Mutating a helical minibinder against a Knr4/Smi1-like protein

The target was a Knr4/Smi1-like domain-containing protein from Campylobacterales, possibly a single domain of a larger protein. The site combined loops, helices and short stretches of strand, with many acidic side chains interspersed with aromatic ones.

Target sequence: MKKEFDKFKQWLTLNYSDGLLDLNPPATNEEIEELKTTLGVELPEDFISVLKIHNGQKGEAAWLFDSQEFLSTHRIIEEFTTWKKLLKSELHNKVSTPDDGVKSDWWNINWIPFTSDGCGDHYCIDLSPTRKGTKGQIITLWYESSEREIVAKSFSLWFEEYVNLLYSGELVYSKEYNSIVYKDELE

The starting design was a 63-residue minibinder: MISEELLKRKIYRATMAILEEVRKIVKVLQENGIINLTSEEQRVFFRKLKKFLFEELSKAAKQ

Predicted complex (target, then binder):
């Protein structure tokens, strides 16, 4: 993951240096252990390796992942804890309409958010897929919608594709939106 | 005519850009003691604002 993350940081250096400056220091071993203990799961090593390079972003610059915040360990715990409360109080009987390979829960304790739009939308690491899915697959989670879409088979594949879009020019930094956006959104 | 999918992405980006500016304003107001919102009150506020902005920008796009 270090090689792909260094490519991402190089892109930020050239295209959006405030985003580079917004990256936190590496997660400590204590922060990683607190995260694992709180979530009650083992996390994929490719995701842990990224957190050990930078522990998410401060959140003071534009959010770096498709208009969503790159969550630190503390921010993951906050979002996970919020969803856990919602499940108990409001979501118990709700079912989703997911892609094959994703369970039909509205939210599942084995879906670990690593991005947030601040309003309940996330990309998640799915650690408990159906038989048709892959453990560690990346899914969408929508607060207002029942769709749960598989967007990659692993965090490293998801991140590698995101970096490829940056370098191909399909994703660009927009000063107007203060965000990384698809180029066709600006036309 | 753009596709409905592209139009929704444009509306989403505009919505998110406005929310970002409102978050900066709220942060400054909180730091200066002008307002005092809990984390929960802020989450509810921004969720409602996102929905409202997306709906209003969608209406404007139909004109």
């Amino acid at each position: 993951m270090k090689k792909e993350f260094d490519k991402f940081k190089q892109w930020l250096t050239l295209n959006y240096s405030d985003g580079l400056l917004d990256l936190n220091p590496p997660a400590t071993n204590e922060e990683i252990e607190e995260l694992k203990t709180t979530l009650g799961v083992e996390l994929p090593e490719d995701f842990i390796s990224v957190l050990k390079i930078h522990n998410g972003q401060k959140g003071e610059a534009a959010w770096l992942f498709d208009s969503q915040e790159f969550l630190s360990t503390h921010r993951i715990i906050e979002e996970f804890t919020t969803w856990k409360k919602l499940l108990k109080s409001e979501l118990h009987n709700k079912v989703s309409t997911p892609d094959d390979g994703v369970k039909s829960d509205w939210w599942n304790i084995n879906w670990i958010p690593f991005t947030s739009d601040g309003c309940g939308d996330h990309y998640c690491i799915d650690l408990s897929p159906t038989r048709k899915g892959t453990k560690g697959q990346i899914i969408t989670l929508w607060y207002e919608s029942s769709e749960r879409e598989i967007v990659a088979k692993s965090f490293s594949l998801w991140f590698e594709e995101y970096v490829n879009l940056l370098y191909s020019g399909e994703l660009v930094y927009s000063k107007e939106y203060n965000s990384i956006v698809y180029k066709d959104e600006l036309e | 005519m753009i596709s409905e999918e592209l139009l929704k992405r444009k509306i989403y980006r505009a919505t998110m850009a406005i929310l970002e500016e409102v978050r900066k304003i709220v942060k400054v107001l909180q730091e200066n003691g002008i307002i005092n919102l809990t984390s929960e009150e802020q989450r509810v506020f921004f969720r409602k604002l996102k929905k409202f902005l997306f709906e209003e920008l969608s209406k404007a796009a139909k004109q």

All structures and outcomes here were computed by a model, and none was tested experimentally.

At the start, binder helix 1 placed L6, R9 and K10 against the target's acidic C-terminal end, around D184, E185 and E187. Binder R13 formed salt bridges with target D66 and E185, while binder R23 rested on target W63. From helix 2, R47 hydrogen-bonded to the backbone of target C119, and K50 paired with target D117 and D121. Each mutant was built on the running best and compared with it.

The first mutant, R23Y+F46M, ranked higher than the starting design. In helix 1, the tyrosine kept the arginine's contact with target W63, reached target G118 and hydrogen-bonded to target R75. Position 46 in helix 2 only grazed the target with either side chain. Binder E20 also shifted from target N178 to W63. Removing a positive charge near target R75 may have helped, although neither mutation was tested alone. Both were carried forward.

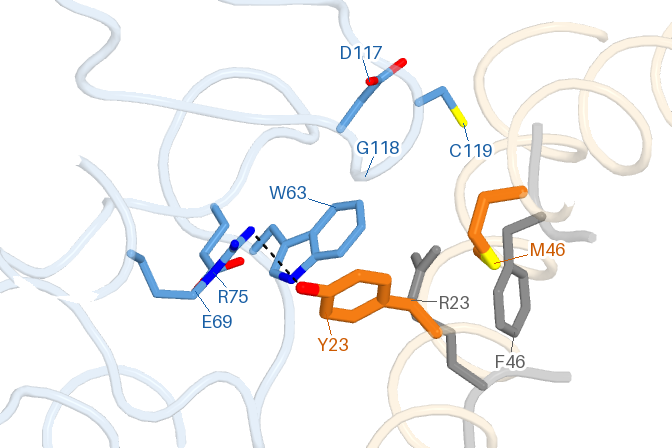
R23Y+F46M beside target W63, R75, G118 and C119, with old side chains in gray, new ones in orange and target residues in blue. Here and below, any dashes link polar atoms that lie close in one sampled model; the text goes by what most predictions agree on, which may be fewer bonds.

E20Q was predicted to improve binding. The helix 1 glutamate had leaned on target W63 and bonded to its backbone. Glutamine kept those contacts, added packing against target A62, and hydrogen-bonded to target S179 and the N178 backbone. Nearby, binder K27 gained a salt bridge with target E78. A neutral amide, able to both donate and accept hydrogen bonds, probably suited this acidic target better than a carboxylate. This mutant became the running best.

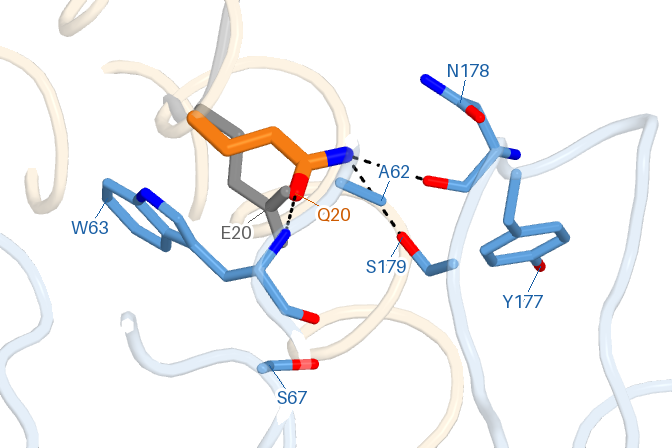
E20Q with target A62, W63, N178 and S179.

I34V left predicted binding about the same. This binder loop position had no lasting contact with the target as either isoleucine or valine, so losing a methyl group presumably mattered little. The mutation was not kept.

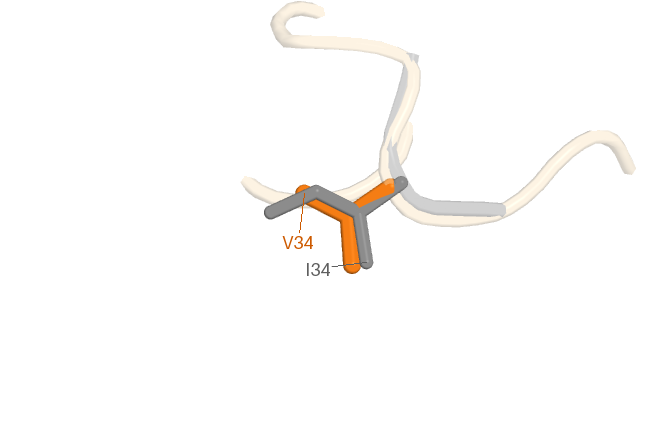
I34V, with no target residue near enough to be drawn.

S39V ranked about level with the running best. The helix 2 serine had hydrogen-bonded to target E78, whereas valine lay against E78 and T82. The added packing may have offset the lost polar contact, and serine stayed.

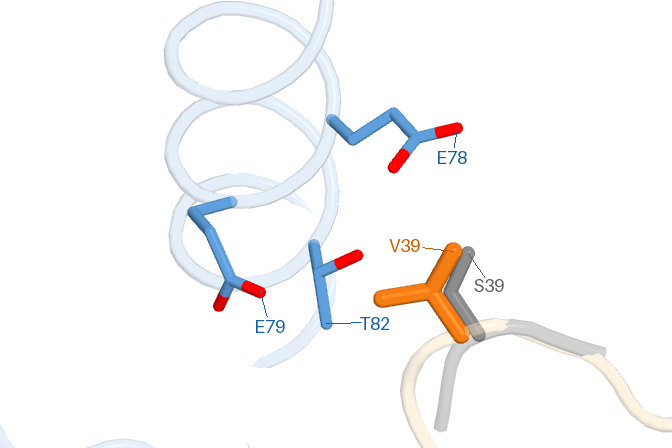
S39V next to target E78, E79 and T82.

With R9K, the design was about as likely to bind, by the model. The helix 1 arginine had formed salt bridges with target D184 and E185, while lysine only rested against E185. Those particular bridges therefore seemed dispensable, at least while a positive charge remained near the acidic patch. Arginine was retained.

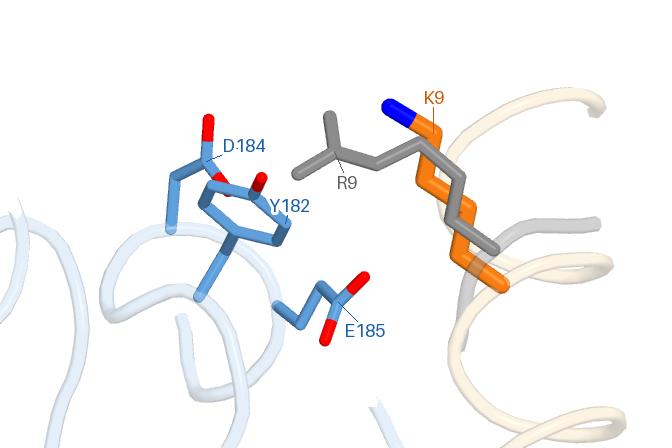
R9K facing target Y182, D184 and E185.

R9L+R47Q was inferior by the score. Leucine, like lysine before it, touched target E185 without the salt bridges. In helix 2, glutamine preserved the arginine's bond to the target C119 backbone and its packing against C119 and Y143, but no longer reached target E144. Each mutation removed a positive charge facing an acidic surface, a plausible cause that could not be assigned to either alone. Both were dropped.

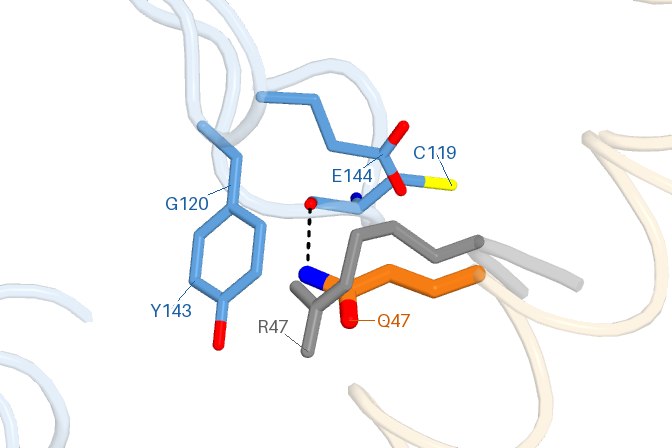
R47Q among target C119, G120, Y143 and E144.

R43E+E55D made little difference to the ranking. Binder R43 in helix 2 had looked important, with a salt bridge and a backbone hydrogen bond to target E79 and packing against target T82, W83, C119 and G120. Glutamate kept only the C119 packing and put a negative charge near E79. Position 55, further along the helix, made no steady contact either way. The contacts did not explain this tolerance, and the running best stood.

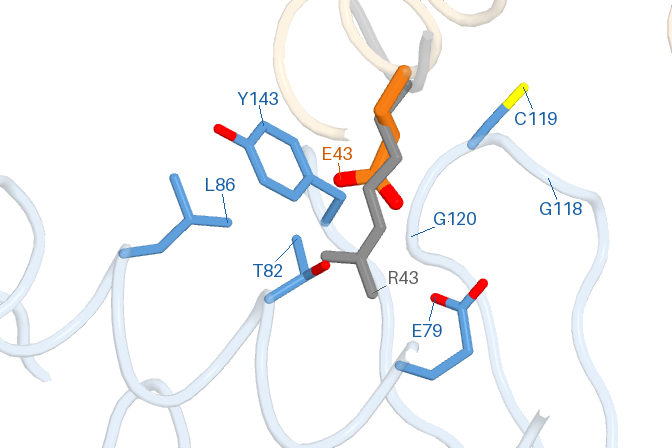
R43E with target E79, T82, C119 and G120.

Predicted binding was far weaker for K10Y+R13F. In helix 1, K10 had touched target E185 and bonded to the E187 backbone, whereas tyrosine lay against target Y177. Phenylalanine at 13 retained packing with target Y177 and V181 but lost the salt bridges to target D66 and E185 and the hydrogen bond to S67. Binder M16 also came away from target W63 and S67. Aromatic packing apparently could not replace the charged and polar interactions here, though each mutation's share was unknown. The pair was discarded.

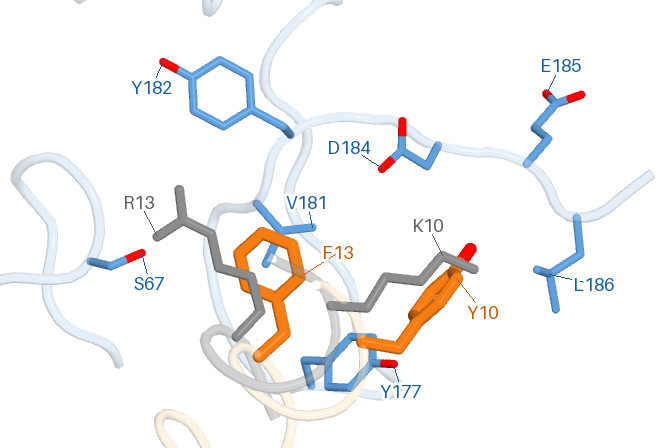
K10Y+R13F near target S67, Y177, V181 and E185.

K10E+K51I ranked far lower than the running best. Glutamate at 10 gave up the lysine's contacts and sat close to the like charge of target D184. Isoleucine at 51, in helix 2, lost a salt bridge with target E144 and found no steady replacement. Binder R13 also lost its bridge to target D66. Poorer charge complementarity on one or both helices was the likely explanation, and both lysines stayed.

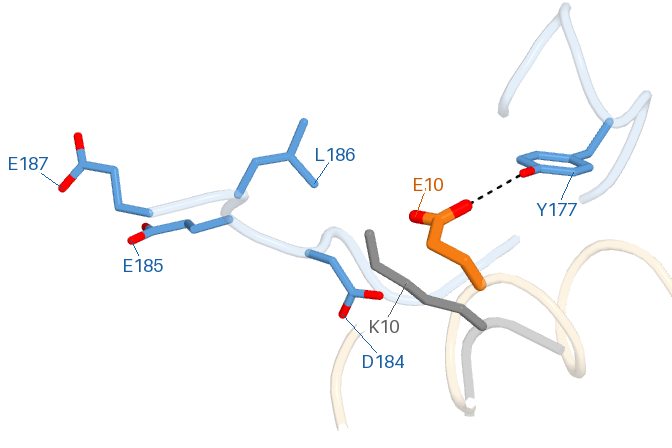
K10E beside target D184, E185 and E187.

E40I+M46F was roughly equivalent by the score. In helix 2, isoleucine kept the glutamate's contact with target L86 and added K85. The restored phenylalanine only skimmed target G118 and C119, where methionine had by now settled against G118. Binder Q20 lost its bonds to target N178 and S179, hinting that its advantage did not rest on those alone, although new contacts from binder K10, M16 and L19 may have compensated. Neither mutation was adopted.

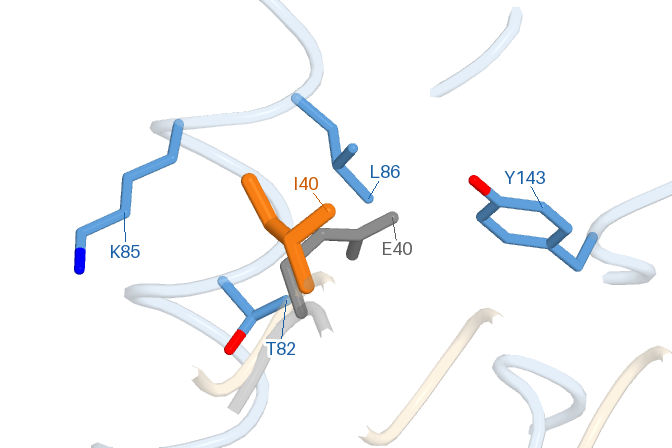
E40I alongside target T82, K85 and L86.

M16G+R43M was predicted to impair binding. Glycine removed the helix 1 side chain that had covered target W63 and S67. Methionine at 43 lost the polar links to target E79 but still packed against a patch including target T82, L86 and Y143. The bridge from binder R13 to target D66 disappeared too. Since position 43 had tolerated glutamate, suspicion fell on M16G, which removed packing and could have loosened the helix, but it was not isolated. The mutant was set aside.

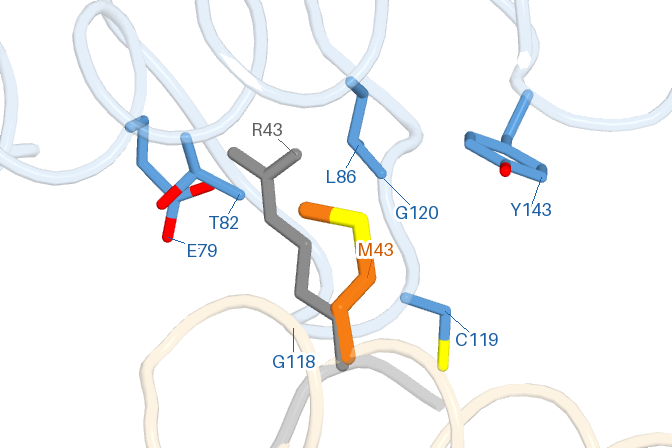
R43M with target E79, T82, L86, C119 and Y143.

R43S on its own produced no clear change in predicted binding. Serine merely brushed target G118, giving up the arginine's whole network, while binder E40 gained a salt bridge with target K85. This was direct evidence that the model did not depend on R43, however well connected it looked. The running best was unchanged.

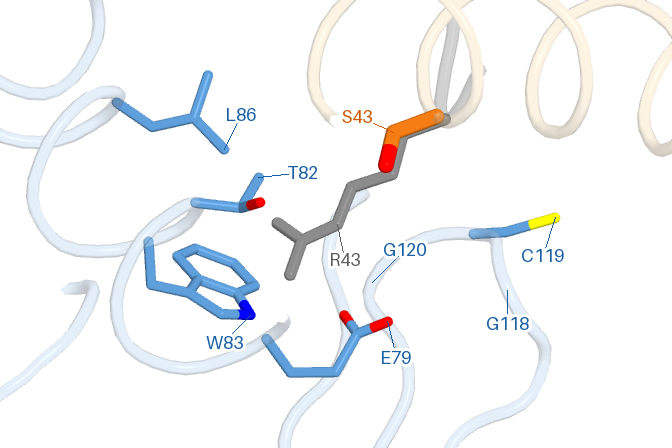
R43S amid target E79, T82, W83 and G118.

R43Q+M46F ranked about the same as the running best. Glutamine reduced the arginine's contacts to a hydrogen bond with target E79, and phenylalanine again traded the methionine's packing for a glancing approach to target G118 and C119. As in the earlier mutant containing M46F, binder Q20 lost its bonds to target N178 and S179. Both helix 2 positions appeared permissive, and neither mutation was kept.

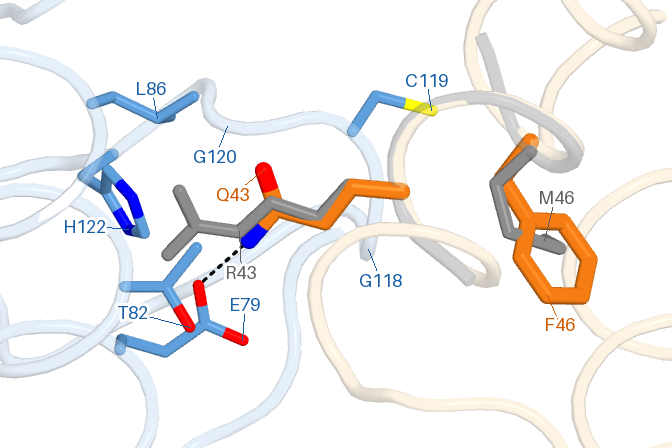
R43Q+M46F near target E79, T82, G118 and C119.

By the model, A17G+E40K was about as likely to bind as the running best. Glycine in helix 1 lost most of the alanine's contact with target Y177. Lysine at 40 still lay against target L86 and added a salt bridge to target E90. Either both effects were small or they cancelled, and the pair was not carried forward.

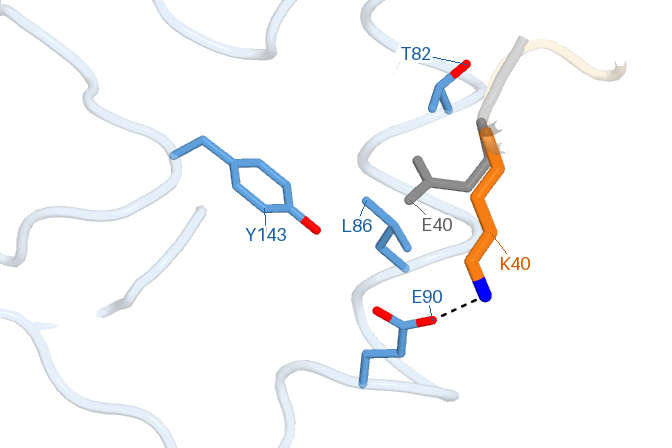
E40K with target T82, L86 and E90.

Y23Q+K51H was neither clearly superior nor inferior by the score. Glutamine at 23 stayed on target W63, lost G118, and hydrogen-bonded to target E69 instead of R75. Histidine at 51 replaced the salt bridge to target E144 with a hydrogen bond and packing. Each position kept a polar partner, which may explain the tolerance, and an aromatic ring at 23 did not appear essential. Tyrosine and lysine remained.

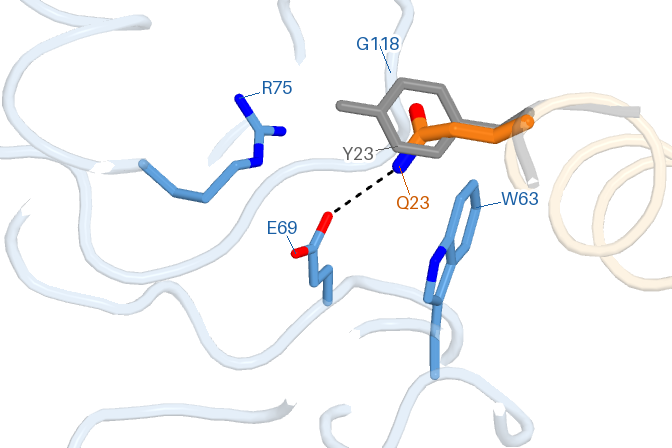
Y23Q beside target W63, E69, R75 and G118.

L19E+E21Q was much less likely to bind, by the model. In helix 1, L19 had made only faint contact with target W63, D117 and C119, but glutamate there brought a negative charge close to D117. Glutamine at 21 lost the glutamate's hydrogen bond to target N178. Binder R13 and M16 also lost their respective contacts with target D66 and W63. Repulsion at 19 seemed the likelier cause, though the mutations were not separated. Both were rejected.

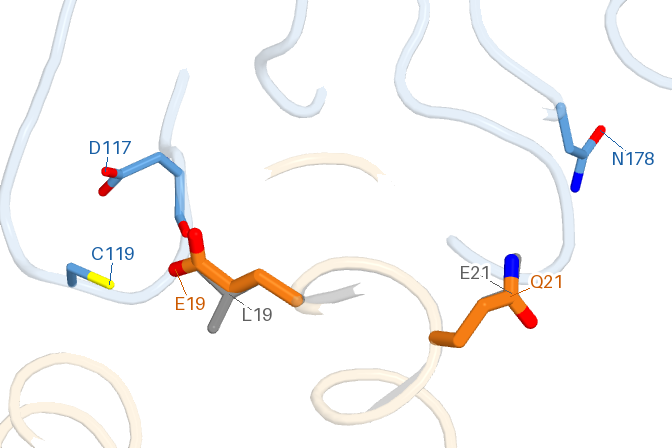
L19E+E21Q with target D117, C119 and N178.

I11V had no appreciable effect on predicted binding. Neither side chain at this helix 1 position engaged the target steadily, consistent with a conservative change outside the interface. Isoleucine was retained.

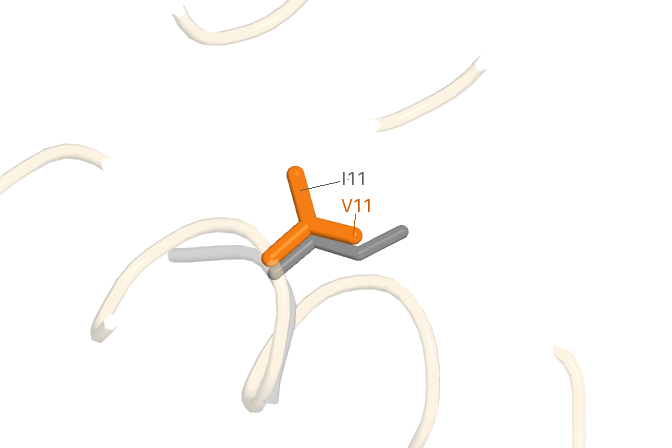
I11V, with no target residue within drawing distance.

The best design overall was R23Y+F46M+E20Q, which ranked far higher than the start and had a confidently predicted interface.

Its sequence: MISEELLKRKIYRATMAILQEVYKIVKVLQENGIINLTSEEQRVFMRKLKKFLFEELSKAAKQ

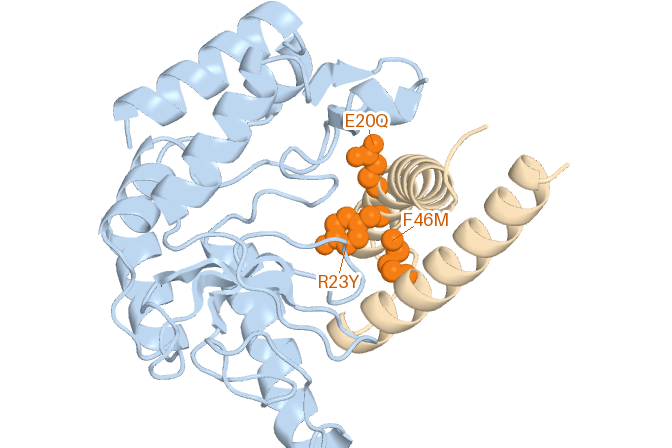
The final complex, with the target in pale blue, the binder in pale orange and the side chains changed by E20Q, R23Y and F46M as orange spheres.

The predictions favored a binder that met this target's acidic patches with positive charge. On helix 1, that meant R9, K10 and R13 facing target D66 and the C-terminal end, with lysine acceptable at 9. On helix 2, R47 and K51 reached target E144, and K50 paired with target D117 and D121, although K50 was never varied. Around target W63, the predictions favored uncharged binder residues: a packing side chain such as methionine at 16, glutamine over glutamate at 20, and tyrosine or glutamine at 23 to combine packing with a hydrogen bond. Binder positions 11, 34, 39, 40, 43, 46 and 55 tolerated substitution.

The changes to avoid, all inferred from paired mutations, were aromatics at binder positions 10 and 13, loss of the positive charges at 9 and 47 together, glycine at 16, and an acidic side chain at 10 or 19, where it approached target D184 or D117.